Sequence variants of a minibinder against a clostridial RWD domain-containing protein

The target was an RWD domain-containing protein from Clostridia, possibly a single domain of the full protein. The site was a helical surface bearing both charged and nonpolar side chains, together with neighbouring strand and loop residues.

Target sequence: MTFSVDLIKEKSVDPFFQLNVSVYGQNIKVTNAKVEVLRRPPKVSFTYPDELKNVLLPTEQKKLELEILNKIVEHIIETSDKDHTNATAF

Starting design, an 85-residue helical minibinder: QSLYEVLFDELLYYAGGGSEEIVEYLREIARGESPRARARALYVLIKLEKDRREARRYMEELLRAAREVSPRLYRFIRRLRRRIF

Computed backbone of the complex, before any changes:
Amino acid sequence: MTFSVDLIKEKSVDPFFQLNVSVYGQNIKVTNAKVEVLRRPPKVSFTYPDELKNVLLPTEQKKLELEILNKIVEHIIETSDKDHTNATAF
Amino acid sequence: QSLYEVLFDELLYYAGGGSEEIVEYLREIARGESPRARARALYVLIKLEKDRREARRYMEELLRAAREVSPRLYRFIRRLRRRIF
């Protein structure tokens, strides 16, 4: 099973993130489903659209949630790198 | 506490107890083409791995992936290696 996860930057302002999620498997094809995340560590809440509800086994959903969190982490680091680049310019 | 450490440890927390299915998924990512995804997966694998020799092999792979990503990440991973090993 293959996941494609893209964070929607213009709709993602910490602590709220929105992502385009596509899922491809043997009997599954979901394209550009909108997943919303409220990230207030240690609490992370996922809101799935209808096309992803009851589609994934619990372990598959865990893998998808790890991929989504990976994208959010990457985004936070990239945003922080821009701020640190400005700070290191001194 | 480094921002990398805070965020990567959040991924570790969400991976849970490291079931065989999650560990195998992380290993699959670690063999993929994205050095950023490889680095994050390898970080989590190192923290889950109980065999110190296996953890050292993951660390060597992590250093290679981090070198492809950025000097900042590479320096963080080198410091992490000294603390763990």

All structures were predicted, and the effect of each mutation was judged from the computed interface rather than measured. Each mutant was made from the running best, initially the starting design, and compared with it. Mutations always refer to the binder.

(1) A15Y, in helix 1, made the modelled interface deteriorate. Alanine had only grazed target K62 and L66, and with tyrosine the binder could not be placed reliably. There was probably too little room for an aromatic ring.

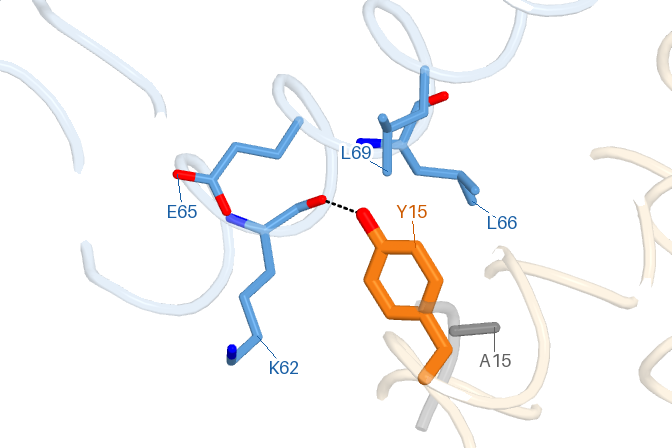
A15Y, with the old side chain in gray, the new one in orange, and target K62, E65, L66 and L69 in blue. These views use one predicted model apiece and draw its polar contacts as dashes; some don't hold up in repeat predictions, and the text doesn't count them.

(2) With I29K, in helix 2, the modelled interface improved greatly. Isoleucine had scarcely reached target E67, whereas lysine formed a salt bridge with it. A long, positive side chain evidently suited this acidic neighbour, although binder E21 lost its hydrogen bond to target T59. The mutant became the running best.

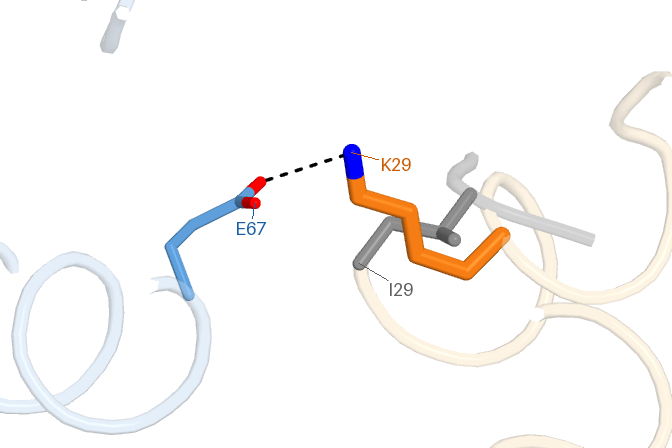
I29K beside target E67.

(3) F8S/L11K, both in helix 1, caused a severe deterioration. Binder F8 had packed against target V73 and I77, and binder L11 against target L69, N70 and V73; the mutant had no dependable pose. Polar side chains presumably matched this largely nonpolar patch poorly, but the effects of the two mutations could not be separated.

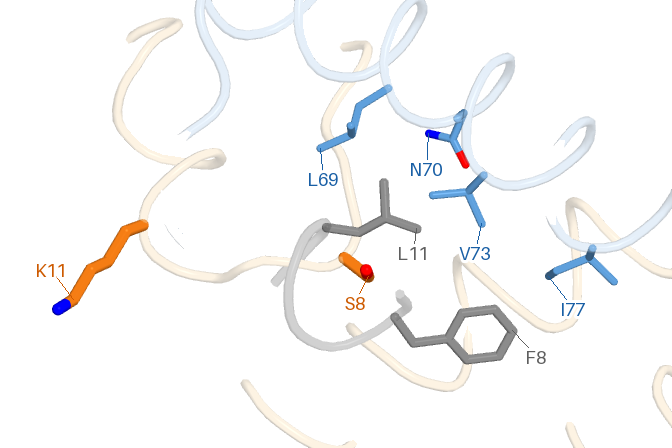
F8S/L11K laid onto the earlier design's pose, with target L69, N70, V73 and I77.

(4) After I22W, in helix 2, the modelled interface deteriorated sharply. Isoleucine had rested against target K62 and L66, and tryptophan left the binder's placement uncertain. Its much larger ring system may not have fitted between the helices.

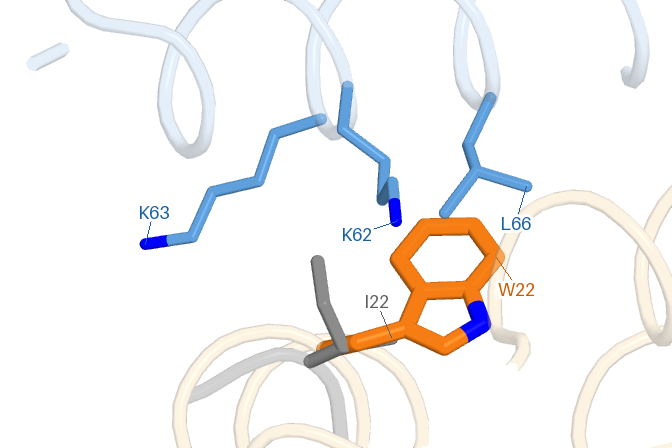
I22W laid onto the earlier design's pose, with target K62, K63 and L66.

(5) Q1R/L11A led to a large deterioration, and no reliable complex was predicted. Binder Q1, in the N-terminal loop, had made no consistent contact, while binder L11 had lain against target L69, N70 and V73. Loss of the leucine's packing was the likelier cause, although this mutant did not isolate it.

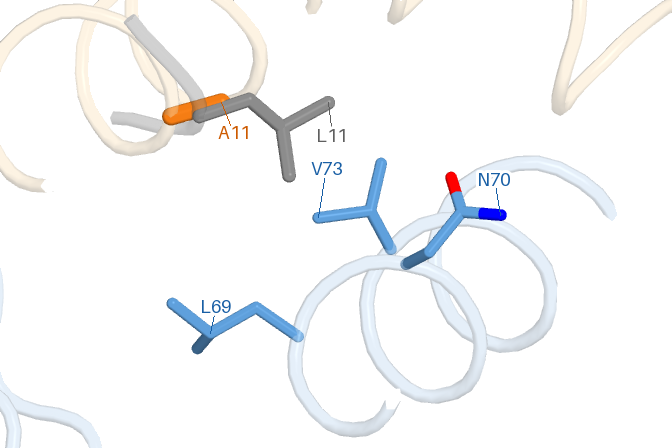
L11A with target L69, N70 and V73.

(6) A15S/S34D improved the modelled interface. In helix 1, serine touched target L66 as lightly as alanine had. Loop residue 34, previously without a stable contact, now put a negative charge near target E74, normally an unfavourable arrangement. Binder E21 regained its hydrogen bond to target T59, but the contacts at the mutated positions did not explain the gain, and neither mutation could be credited alone. Both were carried forward with I29K.

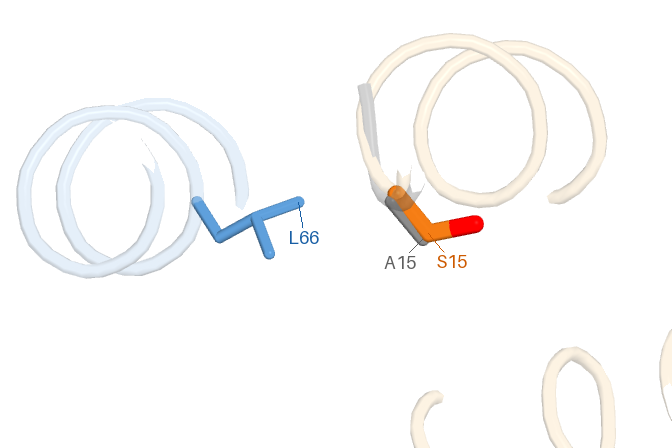
A15S near target L66.

(7) With R36I, in helix 3, the modelled interface deteriorated markedly. Arginine had formed salt bridges with target E74 and E78; isoleucine merely lay against E74. Helix 1 contacts also changed: binder F8 lost target V73, binder L11 exchanged target L69 and N70 for L66, and binder Y4 gained a hydrogen bond to target D81. Charge pairing with this acidic patch may have helped keep the binder seated.

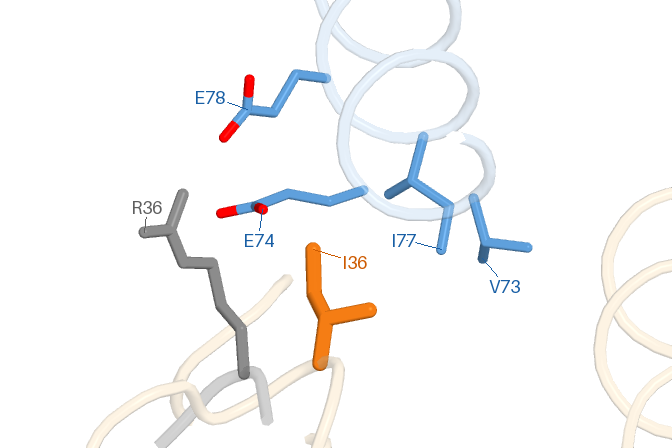
R36I with target V73, E74, I77 and E78.

(8) R40V, also in helix 3, produced a large deterioration. Arginine had hydrogen-bonded to target N70, packed against V73 and formed a salt bridge with E74, while valine only brushed N70 and V73. It apparently lacked the reach and polar tip that this position used. Binder L7 also lost target I77, and new contacts elsewhere with target P41 and D81 did not compensate.

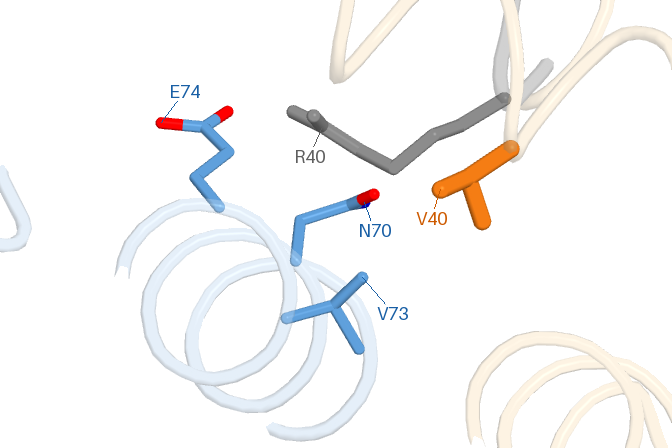
R40V with target N70, V73 and E74.

(9) L11Q made the modelled interface deteriorate severely. Leucine's packing against target L69, N70 and V73 gave way to an uncertain pose. Because glutamine is of broadly similar size and nothing else was mutated, the result suggested that binder position 11 needed a nonpolar side chain.

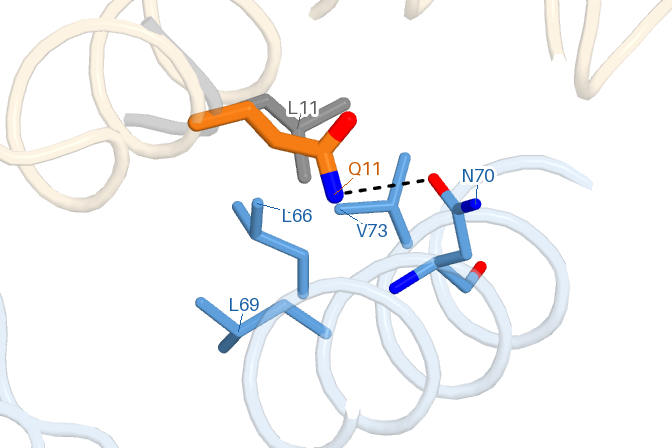
L11Q with target L66, L69, N70 and V73.

(10) Y25F, in helix 2, left the modelled interface essentially unchanged. Phenylalanine kept the packing against target K63, L66 and E67 but lost the hydrogen bond to E67, implying that the hydroxyl contributed little. The running best retained tyrosine.

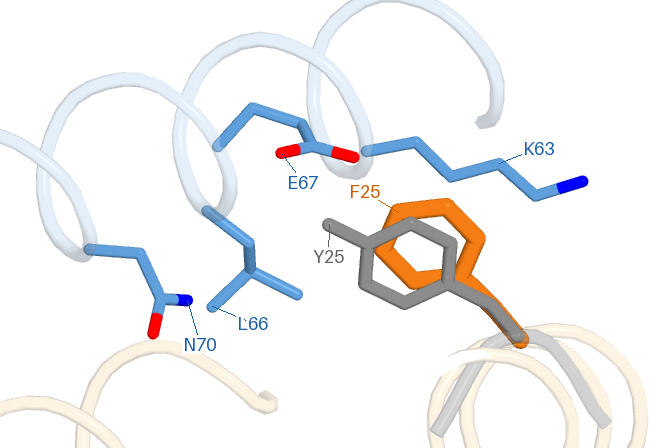
Y25F with target K63, L66, E67 and N70.

(11) Y14V, in helix 1, brought a large improvement. Tyrosine had packed against target V44 and L69 and hydrogen-bonded to the V44 backbone. Valine gave up that bond, kept the backbone hydrogen bond to target K62, and nestled among target V44, F46, E65, L66 and L69. Binder V6 gained packing against target P41, and binder E10 against target P41 and P42, although binder I22 lost target L66. The compact side chain may have let helix 1 settle more snugly into the site. Y14V joined the running best.

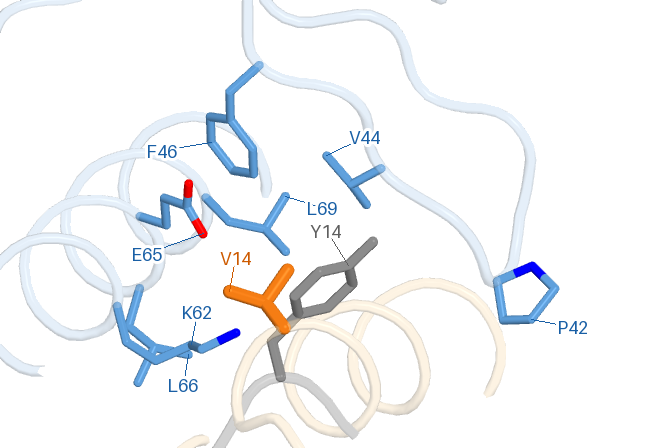
Y14V with target V44, F46, K62, E65, L66 and L69.

(12) Following V6F, in helix 1, the modelled interface deteriorated. Valine had rested on target P41, but phenylalanine found no lasting contact. Binder E10 also lost target P42, and binder V14 lost target F46, suggesting that the added bulk disturbed the fit further along the helix.

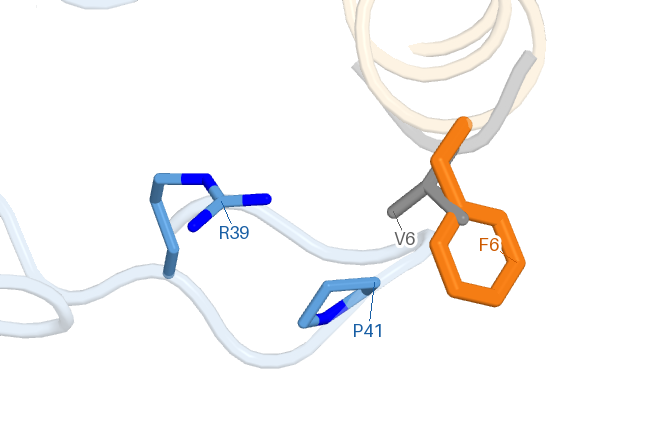
V6F near target R39 and P41.

(13) E10A, in helix 1, also caused a deterioration. Glutamate had formed a salt bridge with target R39 and packed against R39, P41, P42 and V44. Alanine made only glancing contact with target V44 and L69, so the lost charge and the lost length could each have mattered.

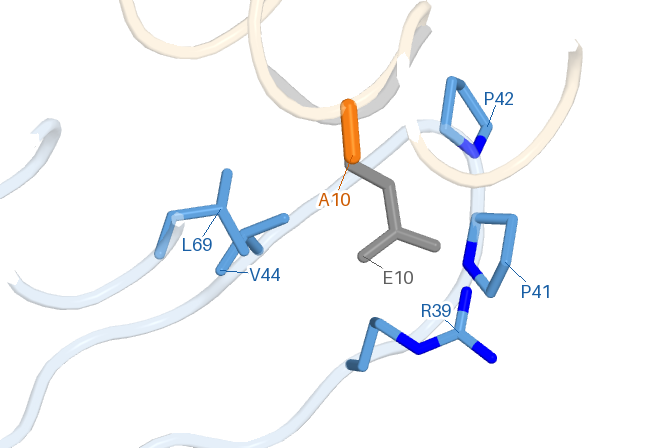
E10A with target R39, P41, P42, V44 and L69.

(14) Y25F was made again, now with V14 in the binder, and the modelled interface held about steady. As before, the ring stayed against target K63, L66 and E67 without the hydrogen bond to E67, which again appeared dispensable. The mutation was not carried forward.

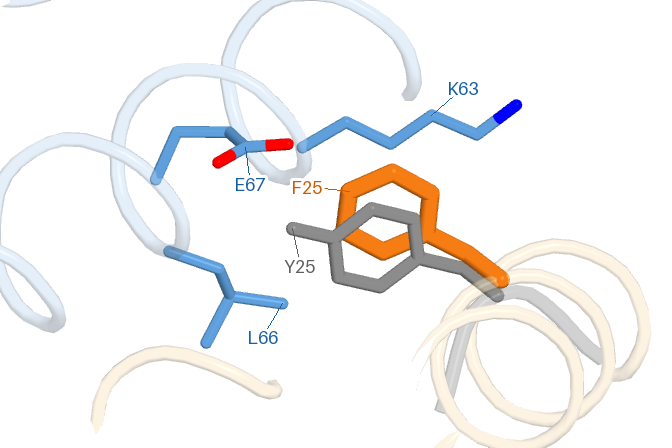
Y25F with target K63, L66 and E67.

(15) With L7F/I22K, in helices 1 and 2, the modelled interface deteriorated greatly. Binder L7 had fitted against target V73, I76 and I77, and binder I22 against target K62; the mutant could not be positioned with confidence. Phenylalanine may have crowded the nonpolar patch, lysine may have been repelled by target K62, or both.

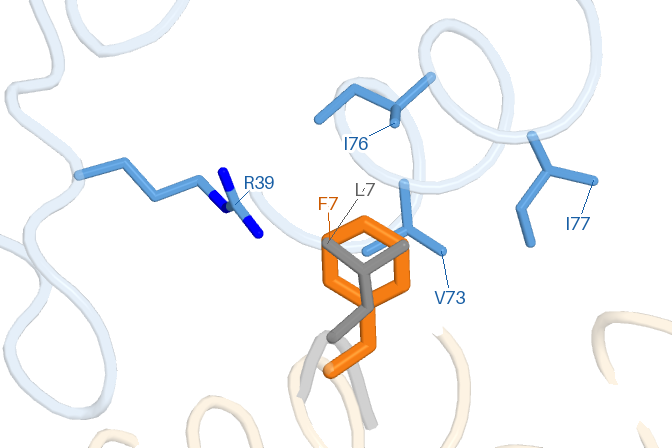
L7F with target R39, V73, I76 and I77.

(16) E10M/I22V resulted in a deterioration. Methionine packed against target R39, P42, V44 and L69 but lost the P41 contact and the R39 salt bridge, while valine preserved isoleucine's contact with target K62. Together with E10A, this pointed to the value of the negative charge, though a cost from I22V could not be excluded.

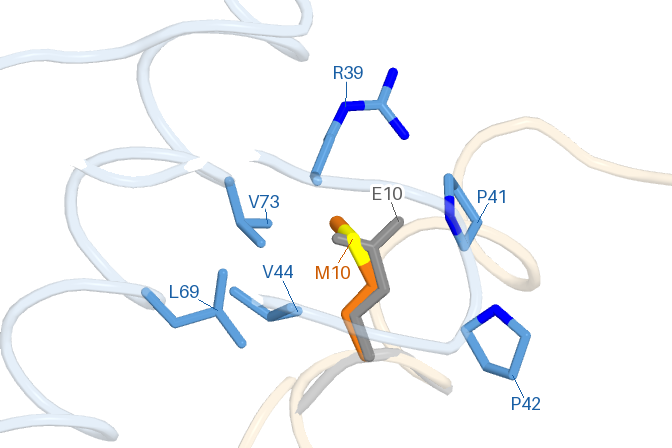
E10M with target R39, P41, P42, V44, L69 and V73.

(17) L11F/R40M, in helices 1 and 3, made the modelled interface deteriorate. Phenylalanine retained leucine's partners and added target L66. Methionine remained against target V73 but lost arginine's hydrogen bond to N70. Elsewhere, binder R36 gained packing against target I77, binder F8 lost target V73, and binder R72 lost its hydrogen bond to target S80. The missing polar tip at binder position 40 was a plausible cause, as with R40V, but the larger residue at position 11 may have contributed.

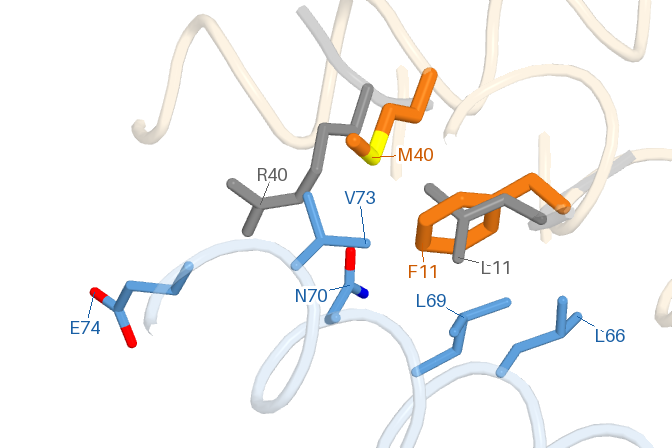
L11F/R40M with target L66, L69, N70, V73 and E74.

(18) After E10Y/Y25D, the modelled interface deteriorated sharply, leaving no trustworthy pose. The mutations removed the glutamate that had paired with target R39 and replaced the ring lying on target K63, L66 and E67 with a short acidic side chain. Lost packing and repulsion from target E67 may have compounded the lost salt bridge, but neither mutation was made alone.

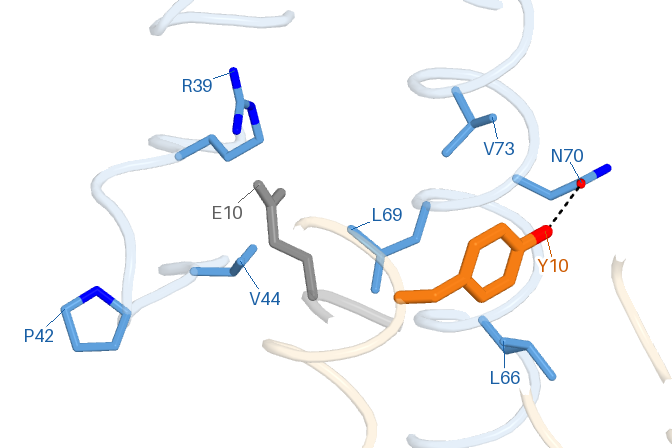
E10Y with target R39, P42, V44, L66, L69, N70 and V73.

The best design overall was mutant 11, which carried Y14V/A15S/I29K/S34D. Its modelled interface was greatly improved over that of the starting design and was predicted with confidence.

Final sequence: QSLYEVLFDELLYVSGGGSEEIVEYLREKARGEDPRARARALYVLIKLEKDRREARRYMEELLRAAREVSPRLYRFIRRLRRRIF

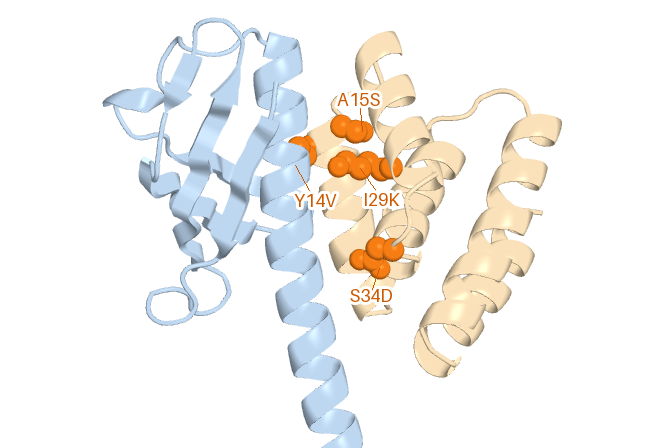
The whole final complex, with the target in pale blue, the binder in pale orange, and side chains that differ from the start as orange spheres.

Against this target, the predictions favoured a nonpolar face on binder helix 1, with Y4, L7, F8 and L11 covering target L69, V73, I76 and I77, and a compact valine at position 14 beside target V44 and F46. Around that core they favoured complementary charged side chains: glutamate at binder position 10 for target R39, lysine at 29 for target E67, and arginine at 40 for target N70. Arginine was also preferred to isoleucine at binder position 36, although its salt bridges were absent from the final model. At position 25, either tyrosine or phenylalanine served. The predictions argued against bulky aromatics at binder positions 6, 15 and 22, a polar residue at 11, and short nonpolar replacements at 10, 36 and 40.